The target is a nuclear transport factor 2 family protein from Actinomycetes, possibly one domain of it. Its site combines helical and loop residues, with phenylalanines and alanines lying among charged side chains.

Target sequence: MIRKSLAIAALAGLAVVPGTAHADISPAESAARAYIAALLSHNAANVPFAPDAHRVENGVPTGFSAADLRFQLEFGPQYRIITAIHDLTVTANGTHVDAHYWLDTGLFGVKLKTAEVTESFEVPGGLIKEIDATFV

Starting nanobody sequence: EVQLVESGGGLVQPGGSLTLSCAASGFTISGKTMAWYRQAPGKKRELVAGIHNDGIKGYMDSVKGRFTISRDNAKNSVYLQMNSLRAEDTAVYYCATDVDVDGEFIEVWGQGTLVTVSS

This is the structural model for those sequences.
């Protein structure tokens, strides 16, 4: 039996970025864009998380592992109300990625709120390890 | 040694049922988010169902009402009850989680169990 880090073909999900795959996009930028796309699609099975990925939102820890983050993105009701992401900018510097965007939320066709999100990612080796989001 | 082992797969007719089991050894599943994934040949892996560390369960839309995830911390095991099976459910099913082993965080996957739904 393989002891640790059994490399499952499932980690190959790093090869797919929602929207476009482009040779000039760094693995770090590609991973961050995959996470942001999953906020709308709720398809987190192939988001390239490090196993120890963690997330802080407005100074509060809200995600504690890859399994936890994927569960939340796939099934979390707080993501199911997101209706649009717009004005996205993404800037990568090595393994660090900064993103800024606006989230629209709504239920049953009724707009609720638009939030401004400032988000940073640490993506060593192409796998998201840290996420820090601030939103108002 | 940290390990997950799936069992319970097999050949079943449409409308049938199977129970998948996932036994963990080398770590405790208590307090962990556990998940079932599936992958059919030539398809992307899908997250089928999860049970969060707080006990809340989640299901992909196409299996809601047909599949039930559960855990038994005393047996260190996770289960997937699959009812009303359809041809589209044919896949290799895997359980997975993340584990801290001696200060090293690793992703743990089983080797998978094949479910074939065919008339």
């Amino acid at each position: 039996m393989i002891r640790k880090s059994l490399a499952i073909a499932a980690l190959a999900g790093l090869a797919v970025v929602p929207g476009t795959a482009h040779a000039d996009i760094s693995p770090a930028e590609s991973a961050a864009r995959a996470y942001i796309a999953a906020l709308l699609s709720h398809n987190a099975a192939n988001v390239p998380f490090a196993p120890d990925a963690h997330r802080v939102e407005n100074g509060v820890p809200t995600g504690f592992s890859a399994a936890d983050l994927r569960f939340q993105l796939e099934f979390g009701p707080q993501y199911r109300i997101i209706t649009a992401i717009h004005d996205l900018t993404v800037t990568a510097n090595g393994t660090h990625v900064d993103a800024h965007y606006w989230l629209d939320t709504g239920l049953f066709g009724v707009k609720l709120k638009t939030a401004e999100v400032t988000e940073s990612f640490e993506v060593p080796g192409g796998l998201i390890k840290e996420i820090d989001a601030t939103f108002v | 040694e940290v390990q997950l082992v799936e069992s319970g797969g097999g050949l079943v007719q449409p409308g049938g049922s199977l129970t998948l089991s996932c036994a963990a050894s080398g770590f405790t599943i208590s307090g962990k988010t556990m998940a079932w994934y599936r992958q059919a040949p030539g398809k992307k892996r899908e997250l089928v169902a999860g049970i969060h560390n707080d006990g809340i369960k989640g299901y992909m839309d196409s299996v809601k009402g047909r599949f039930t995830i559960s855990r038994d911390n005393a047996k260190n095991s996770v289960y997937l009850q699959m009812n009303s099976l359809r041809a589209e459910d044919t896949a290799v099913y895997y359980c997975a989680t993340d584990v801290d082993v001696d200060g090293e965080f690793i992703e743990v996957w089983g080797q998978g169990t094949l479910v074939t739904v065919s008339s």

Numbering runs sequentially along each chain and follows no antibody scheme. However plausible they seem, all structures and binding effects here are predicted rather than measured.

## Mutant 1: Glu104 to Ser

Q: What happens when the binder's CDR3 takes the swap Glu104 to Ser?

A: The mutant comes out far behind the starting design in the prediction. Glu104 has no stable target contact, yet with Ser the binder cannot be placed reliably. The contacts do not explain the loss.

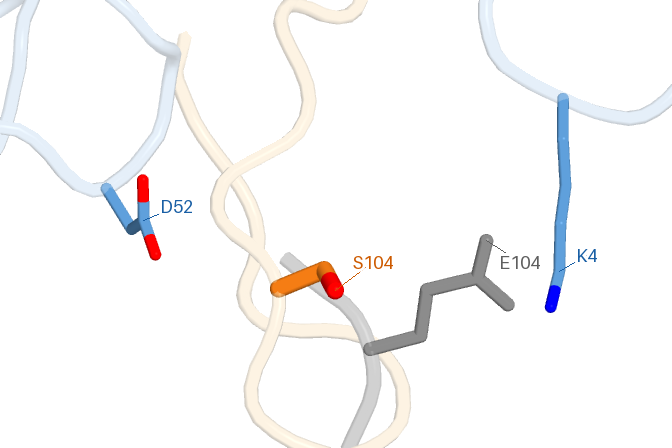
Glu104 (gray) to Ser (orange), overlaid on the earlier pose, with target Lys4 and Asp52 in blue. These views use one predicted model apiece and draw its polar contacts as dashes; the discussion ignores those that don't recur across predictions.

## Mutant 2: Thr97 to Trp

Q: How does Thr97 to Trp, also in CDR3, fare?

A: In the prediction it falls far behind. Thr97 only grazes target Ala67, and the Trp mutant has no dependable pose. The large indole probably lacks room.

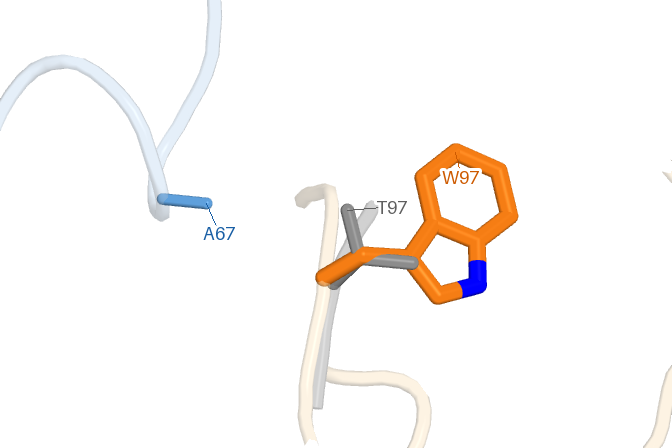
Thr97 to Trp, overlaid on the earlier pose beside target Ala67.

## Mutant 3: Asp54 to Thr

Q: What comes of Asp54 to Thr in CDR2?

A: This mutant comes out ahead in the prediction and becomes the running best. The swap removes a negative charge, but neither residue touches the target consistently, so contacts leave the gain unexplained.

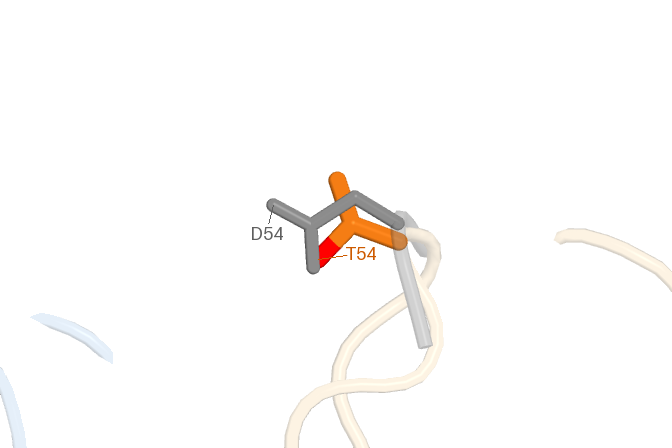
Asp54 to Thr, with no target residue near enough to draw.

## Mutant 4: Gly50 to Tyr

Q: With Thr54 kept, where does Gly50 to Tyr in CDR2 land?

A: It lands far behind in the prediction. Gly50 brushes target Phe71 and Phe75, and with Tyr no convincing complex emerges. Having no side chain, glycine may leave space that those target rings need.

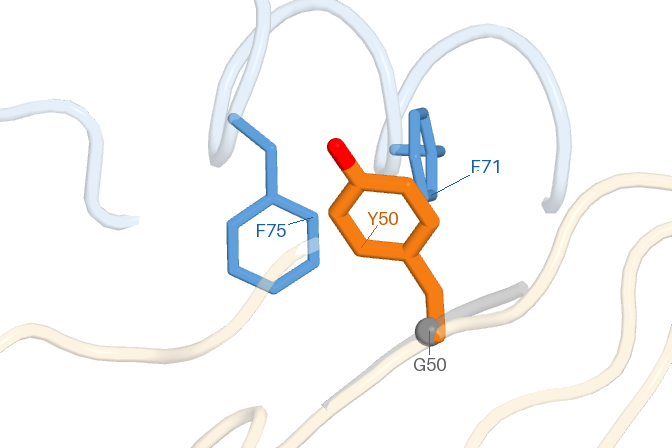
Gly50 to Tyr, placed on the earlier pose with target Phe71 and Phe75.

## Mutant 5: Phe105 to Met

Q: What is the effect of Phe105 to Met in CDR3?

A: The prediction puts it ahead, so Met105 joins Thr54 in the running best. Both side chains rest against Pro51 and Asp52 in a target loop. Since the partners are unchanged, flexible Met may simply fit them better than a rigid ring does.

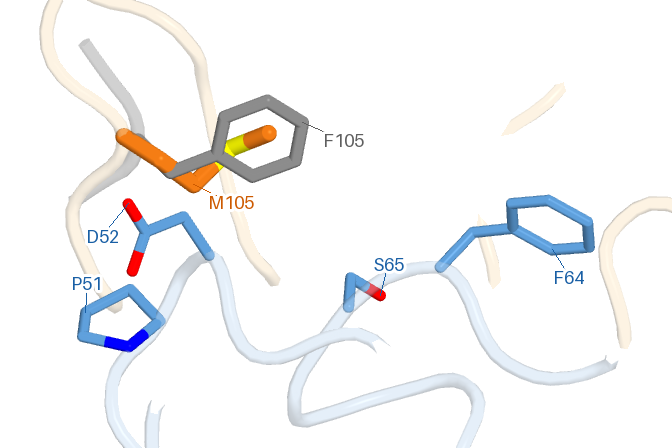
Phe105 to Met, with target Pro51, Asp52, Phe64 and Ser65.

## Mutant 6: Asp98 to Tyr

Q: How does the binder respond to Asp98 to Tyr in CDR3?

A: It comes out far behind in the prediction. Asp98 lies against target Ser65, Ala66 and Ala67, hydrogen bonding to the serine and to the backbone of both alanines. Tyr yields no reliable pose, probably because it cannot reproduce the bonds of a compact carboxylate.

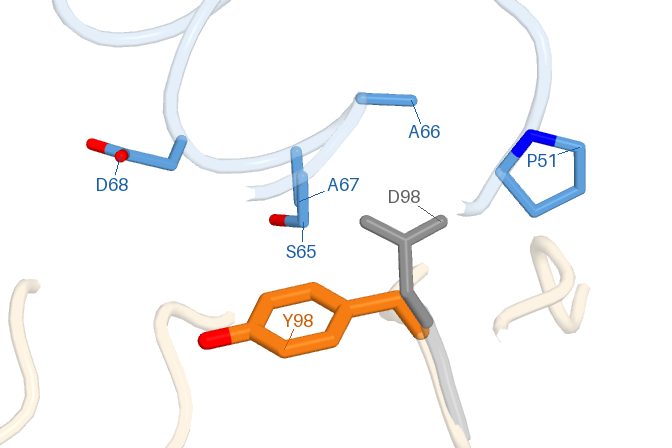
Asp98 to Tyr, overlaid on the earlier pose with target Pro51 and Ser65 through Asp68.

## Mutant 7: Ile56 to Leu

Q: What follows from Ile56 to Leu in CDR2?

A: The two come out about level in the prediction, and Ile stays. Each isomer only skims target Phe71, so the difference in branching seems to matter little.

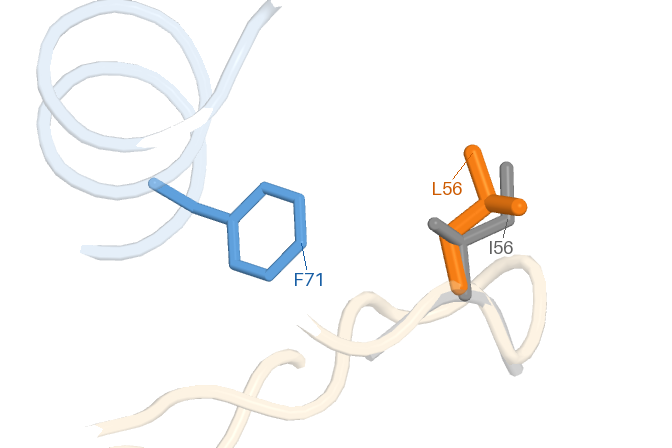
Ile56 to Leu beside target Phe71.

## Mutant 8: Asp98 to Lys

Q: Where does Asp98 to Lys in CDR3 place?

A: It places far behind in the prediction. Asp bonds to target Ser65, Ala66 and Ala67, whereas Lys leaves the binder's position uncertain. Backbone NH groups need an acceptor, which a long, positive Lys side chain cannot supply, and that is a likely cause.

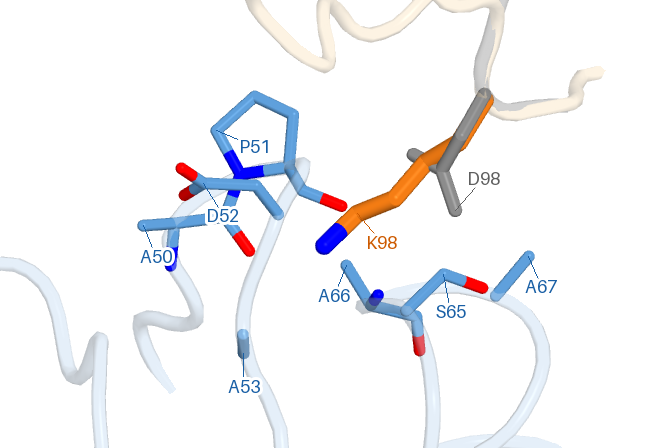
Asp98 to Lys, set on the earlier pose with target Ala50 through Ala53 and Ser65 through Ala67.

## Mutant 9: Asn53 to Phe

Q: How does Asn53 to Phe in CDR2 compare with the running best?

A: It comes out ahead in the prediction, and Phe53 is carried forward with Thr54 and Met105. Asn makes no lasting target contact, while Phe settles against target Phe64 and Asp68. The ring plausibly helps by burying more surface.

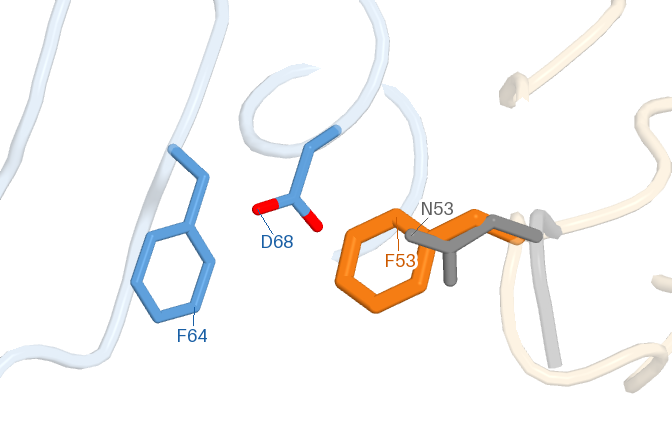
Asn53 to Phe, with target Phe64 and Asp68.

## Mutant 10: Gly50 to Met

Q: What does Gly50 to Met do in CDR2?

A: The prediction leaves this mutant far behind. Where Gly lightly touches target Phe71 and Phe75, Met presses on both, plus Ala67 and Arg70, and the binder shifts. Binder Ile56 gains packing against target Phe71, but binder Thr33 loses target Asp68 and Phe71. Binder Arg45 also moves away from the like charge of target Arg70. As with Tyr, added bulk seems to disturb the fit, despite the new contacts.

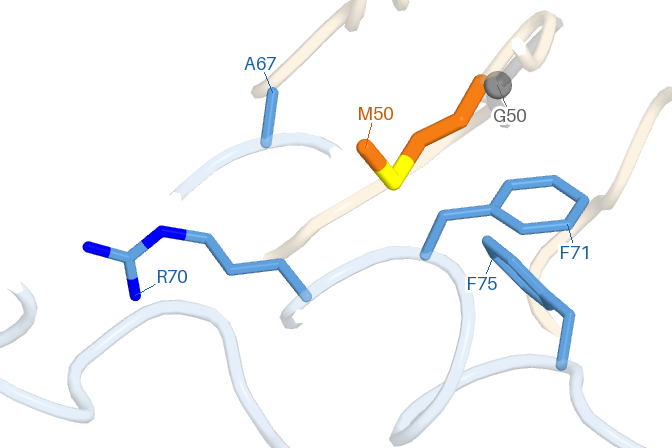
Gly50 to Met among target Ala67, Arg70, Phe71 and Phe75.

## Mutant 11: Asp98 to Met

Q: What is the result of Asp98 to Met in CDR3?

A: Met comes out far behind in the prediction. Asp nestles against target Pro51 and bonds to Ser65, Ala66 and Ala67, while Met gives no trustworthy pose. An uncharged, flexible chain thus fails too, which points to the missing hydrogen bonds.

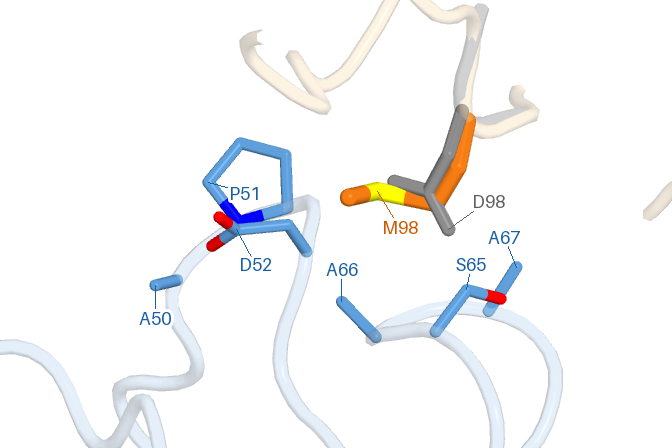
Asp98 to Met, overlaid on the earlier pose with target Ala50 through Asp52 and Ser65 through Ala67.

## Mutant 12: Met105 to Ala

Q: How does Met105 to Ala in CDR3 turn out?

A: It is roughly even in the prediction, so the running best keeps Met. Ala still meets target Pro51 and Asp52, suggesting that a long side chain is unnecessary here.

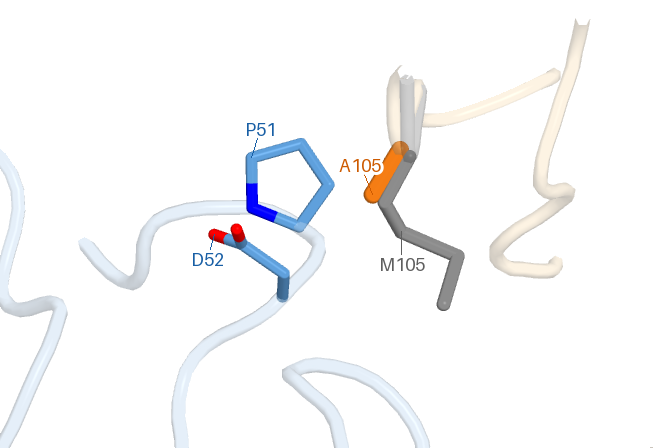
Met105 to Ala near target Pro51 and Asp52, with the old binder laid onto the new pose.

## Mutant 13: Val99 to Ala

Q: What about Val99 to Ala in CDR3?

A: The prediction has it about level, and Val remains. Neither residue holds a contact with the target, consistent with a minor role at the interface.

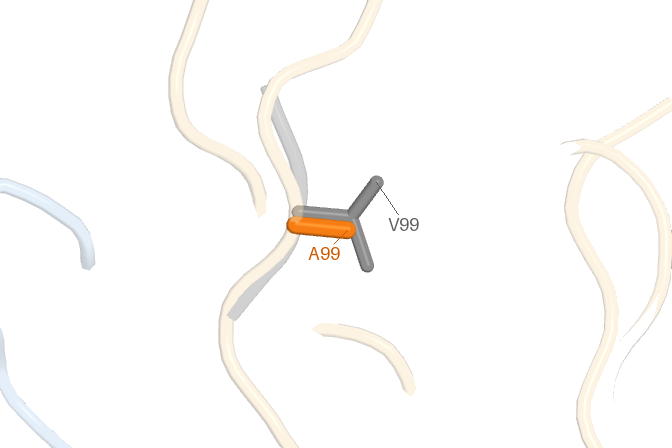
Val99 to Ala, with no target residue within drawing range.

## Mutant 14: Asp98 to Ser

Q: How does Asp98 to Ser in CDR3 rank?

A: It comes out far behind in the prediction. The binder shifts, and of Asp's contacts with target Pro51, Ser65, Ala66 and Ala67, Ser keeps only the hydrogen bond to the Ala67 backbone. Ser is small, so crowding alone cannot explain the losses at this position. The carboxylate itself appears to be needed.

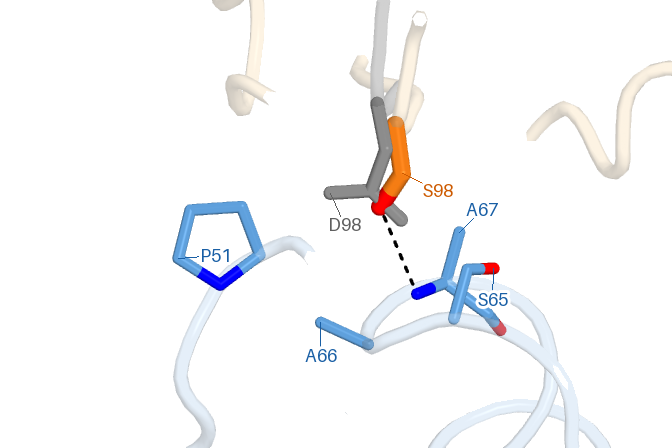
Asp98 to Ser, with target Pro51, Ser65, Ala66 and Ala67.

## Mutant 15: Met105 to Tyr

Q: Where does Met105 to Tyr in CDR3 leave the design?

A: It ends up behind in the prediction. Tyr retains target Pro51 and Asp52 and adds Ser65. However, binder Arg45 loses its hydrogen bond to the backbone of target Ala45, along with its closeness to target Arg70. With both Phe and Tyr trailing Met, an aromatic ring may be awkward here.

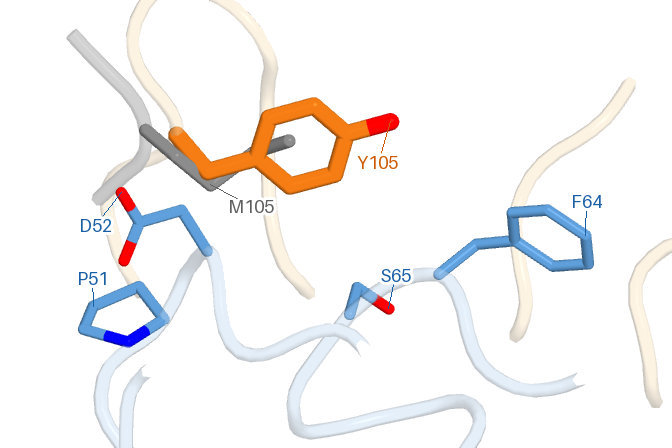
Met105 to Tyr near target Pro51, Asp52, Phe64 and Ser65, with the old binder laid onto the new pose.

## Mutant 16: Ile51 to Met

Q: What happens with Ile51 to Met in CDR2?

A: The mutant comes out about even in the prediction and is not kept. Either residue makes only glancing contact with target Phe71. Binder Asp98 loses its packing against target Pro51, apparently at little cost.

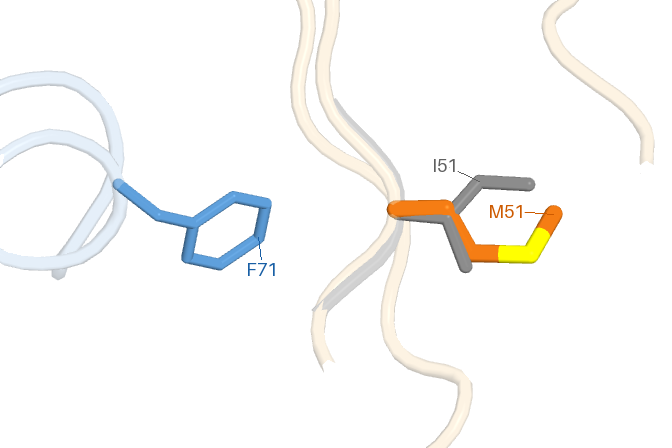
Ile51 to Met beside target Phe71.

## Mutant 17: His52 to Val

Q: How does His52 to Val in CDR2 fare?

A: In the prediction it drops far behind. Val still leans on target Phe71 but cannot make His's hydrogen bond to target Asp68. Binder Thr33 and Phe53 also lose that aspartate, and Phe53 loses target Phe64. His52 therefore seems to hold its neighbors against the site.

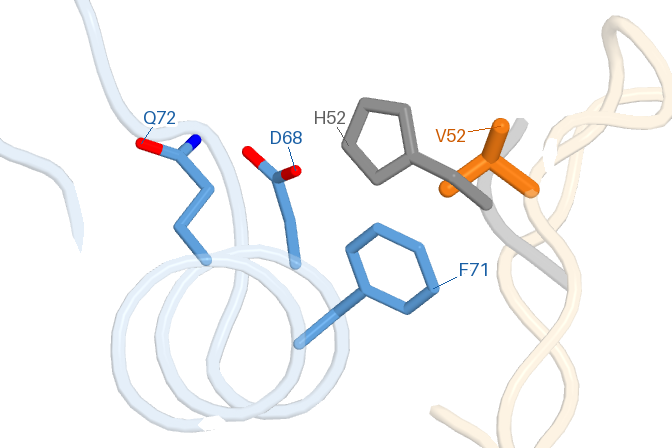
His52 to Val, with target Asp68, Phe71 and Gln72.

## The overall best

Mutant 9, carrying Asp54 to Thr, Phe105 to Met and Asn53 to Phe, is the overall best. It comes out far ahead of the start in the prediction, with a confidently modelled interface.

Final sequence: EVQLVESGGGLVQPGGSLTLSCAASGFTISGKTMAWYRQAPGKKRELVAGIHFTGIKGYMDSVKGRFTISRDNAKNSVYLQMNSLRAEDTAVYYCATDVDVDGEMIEVWGQGTLVTVSS

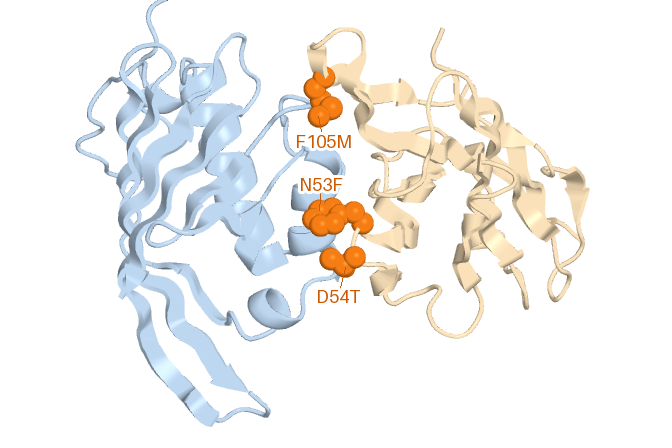
The final complex, with the target pale blue, the binder pale orange and the changed side chains as orange spheres.

The predictions favor two polar anchors on the binder: Asp98, bonding to target Ser65 and the backbone of Ala66 and Ala67, and His52, bonding to target Asp68 while resting on Phe71. They also favor Phe at binder position 53 against target Phe64 and Asp68, and nonaromatic Met or Ala at 105 against target Pro51 and Asp52. Binder Thr54 and Glu104 are preferred for reasons the contacts do not reveal.

Several untested binder residues complete the modelled interface. Thr33 meets target Ala67, Asp68 and Phe71. In the framework, Tyr37 touches target Ala45, Arg45 bonds to target Ala45 and Asn46, and Leu47 covers target Arg70, Glu74 and Phe75. Binder Asp61 and Glu107 form salt bridges with target Arg80 and Arg70, respectively.

The modest swaps tried at binder positions 51, 56 and 99 change little. For predicted binding, avoid replacing either anchor, adding bulk at Gly50 or Thr97, swapping Glu104 to Ser, or putting an aromatic ring at 105.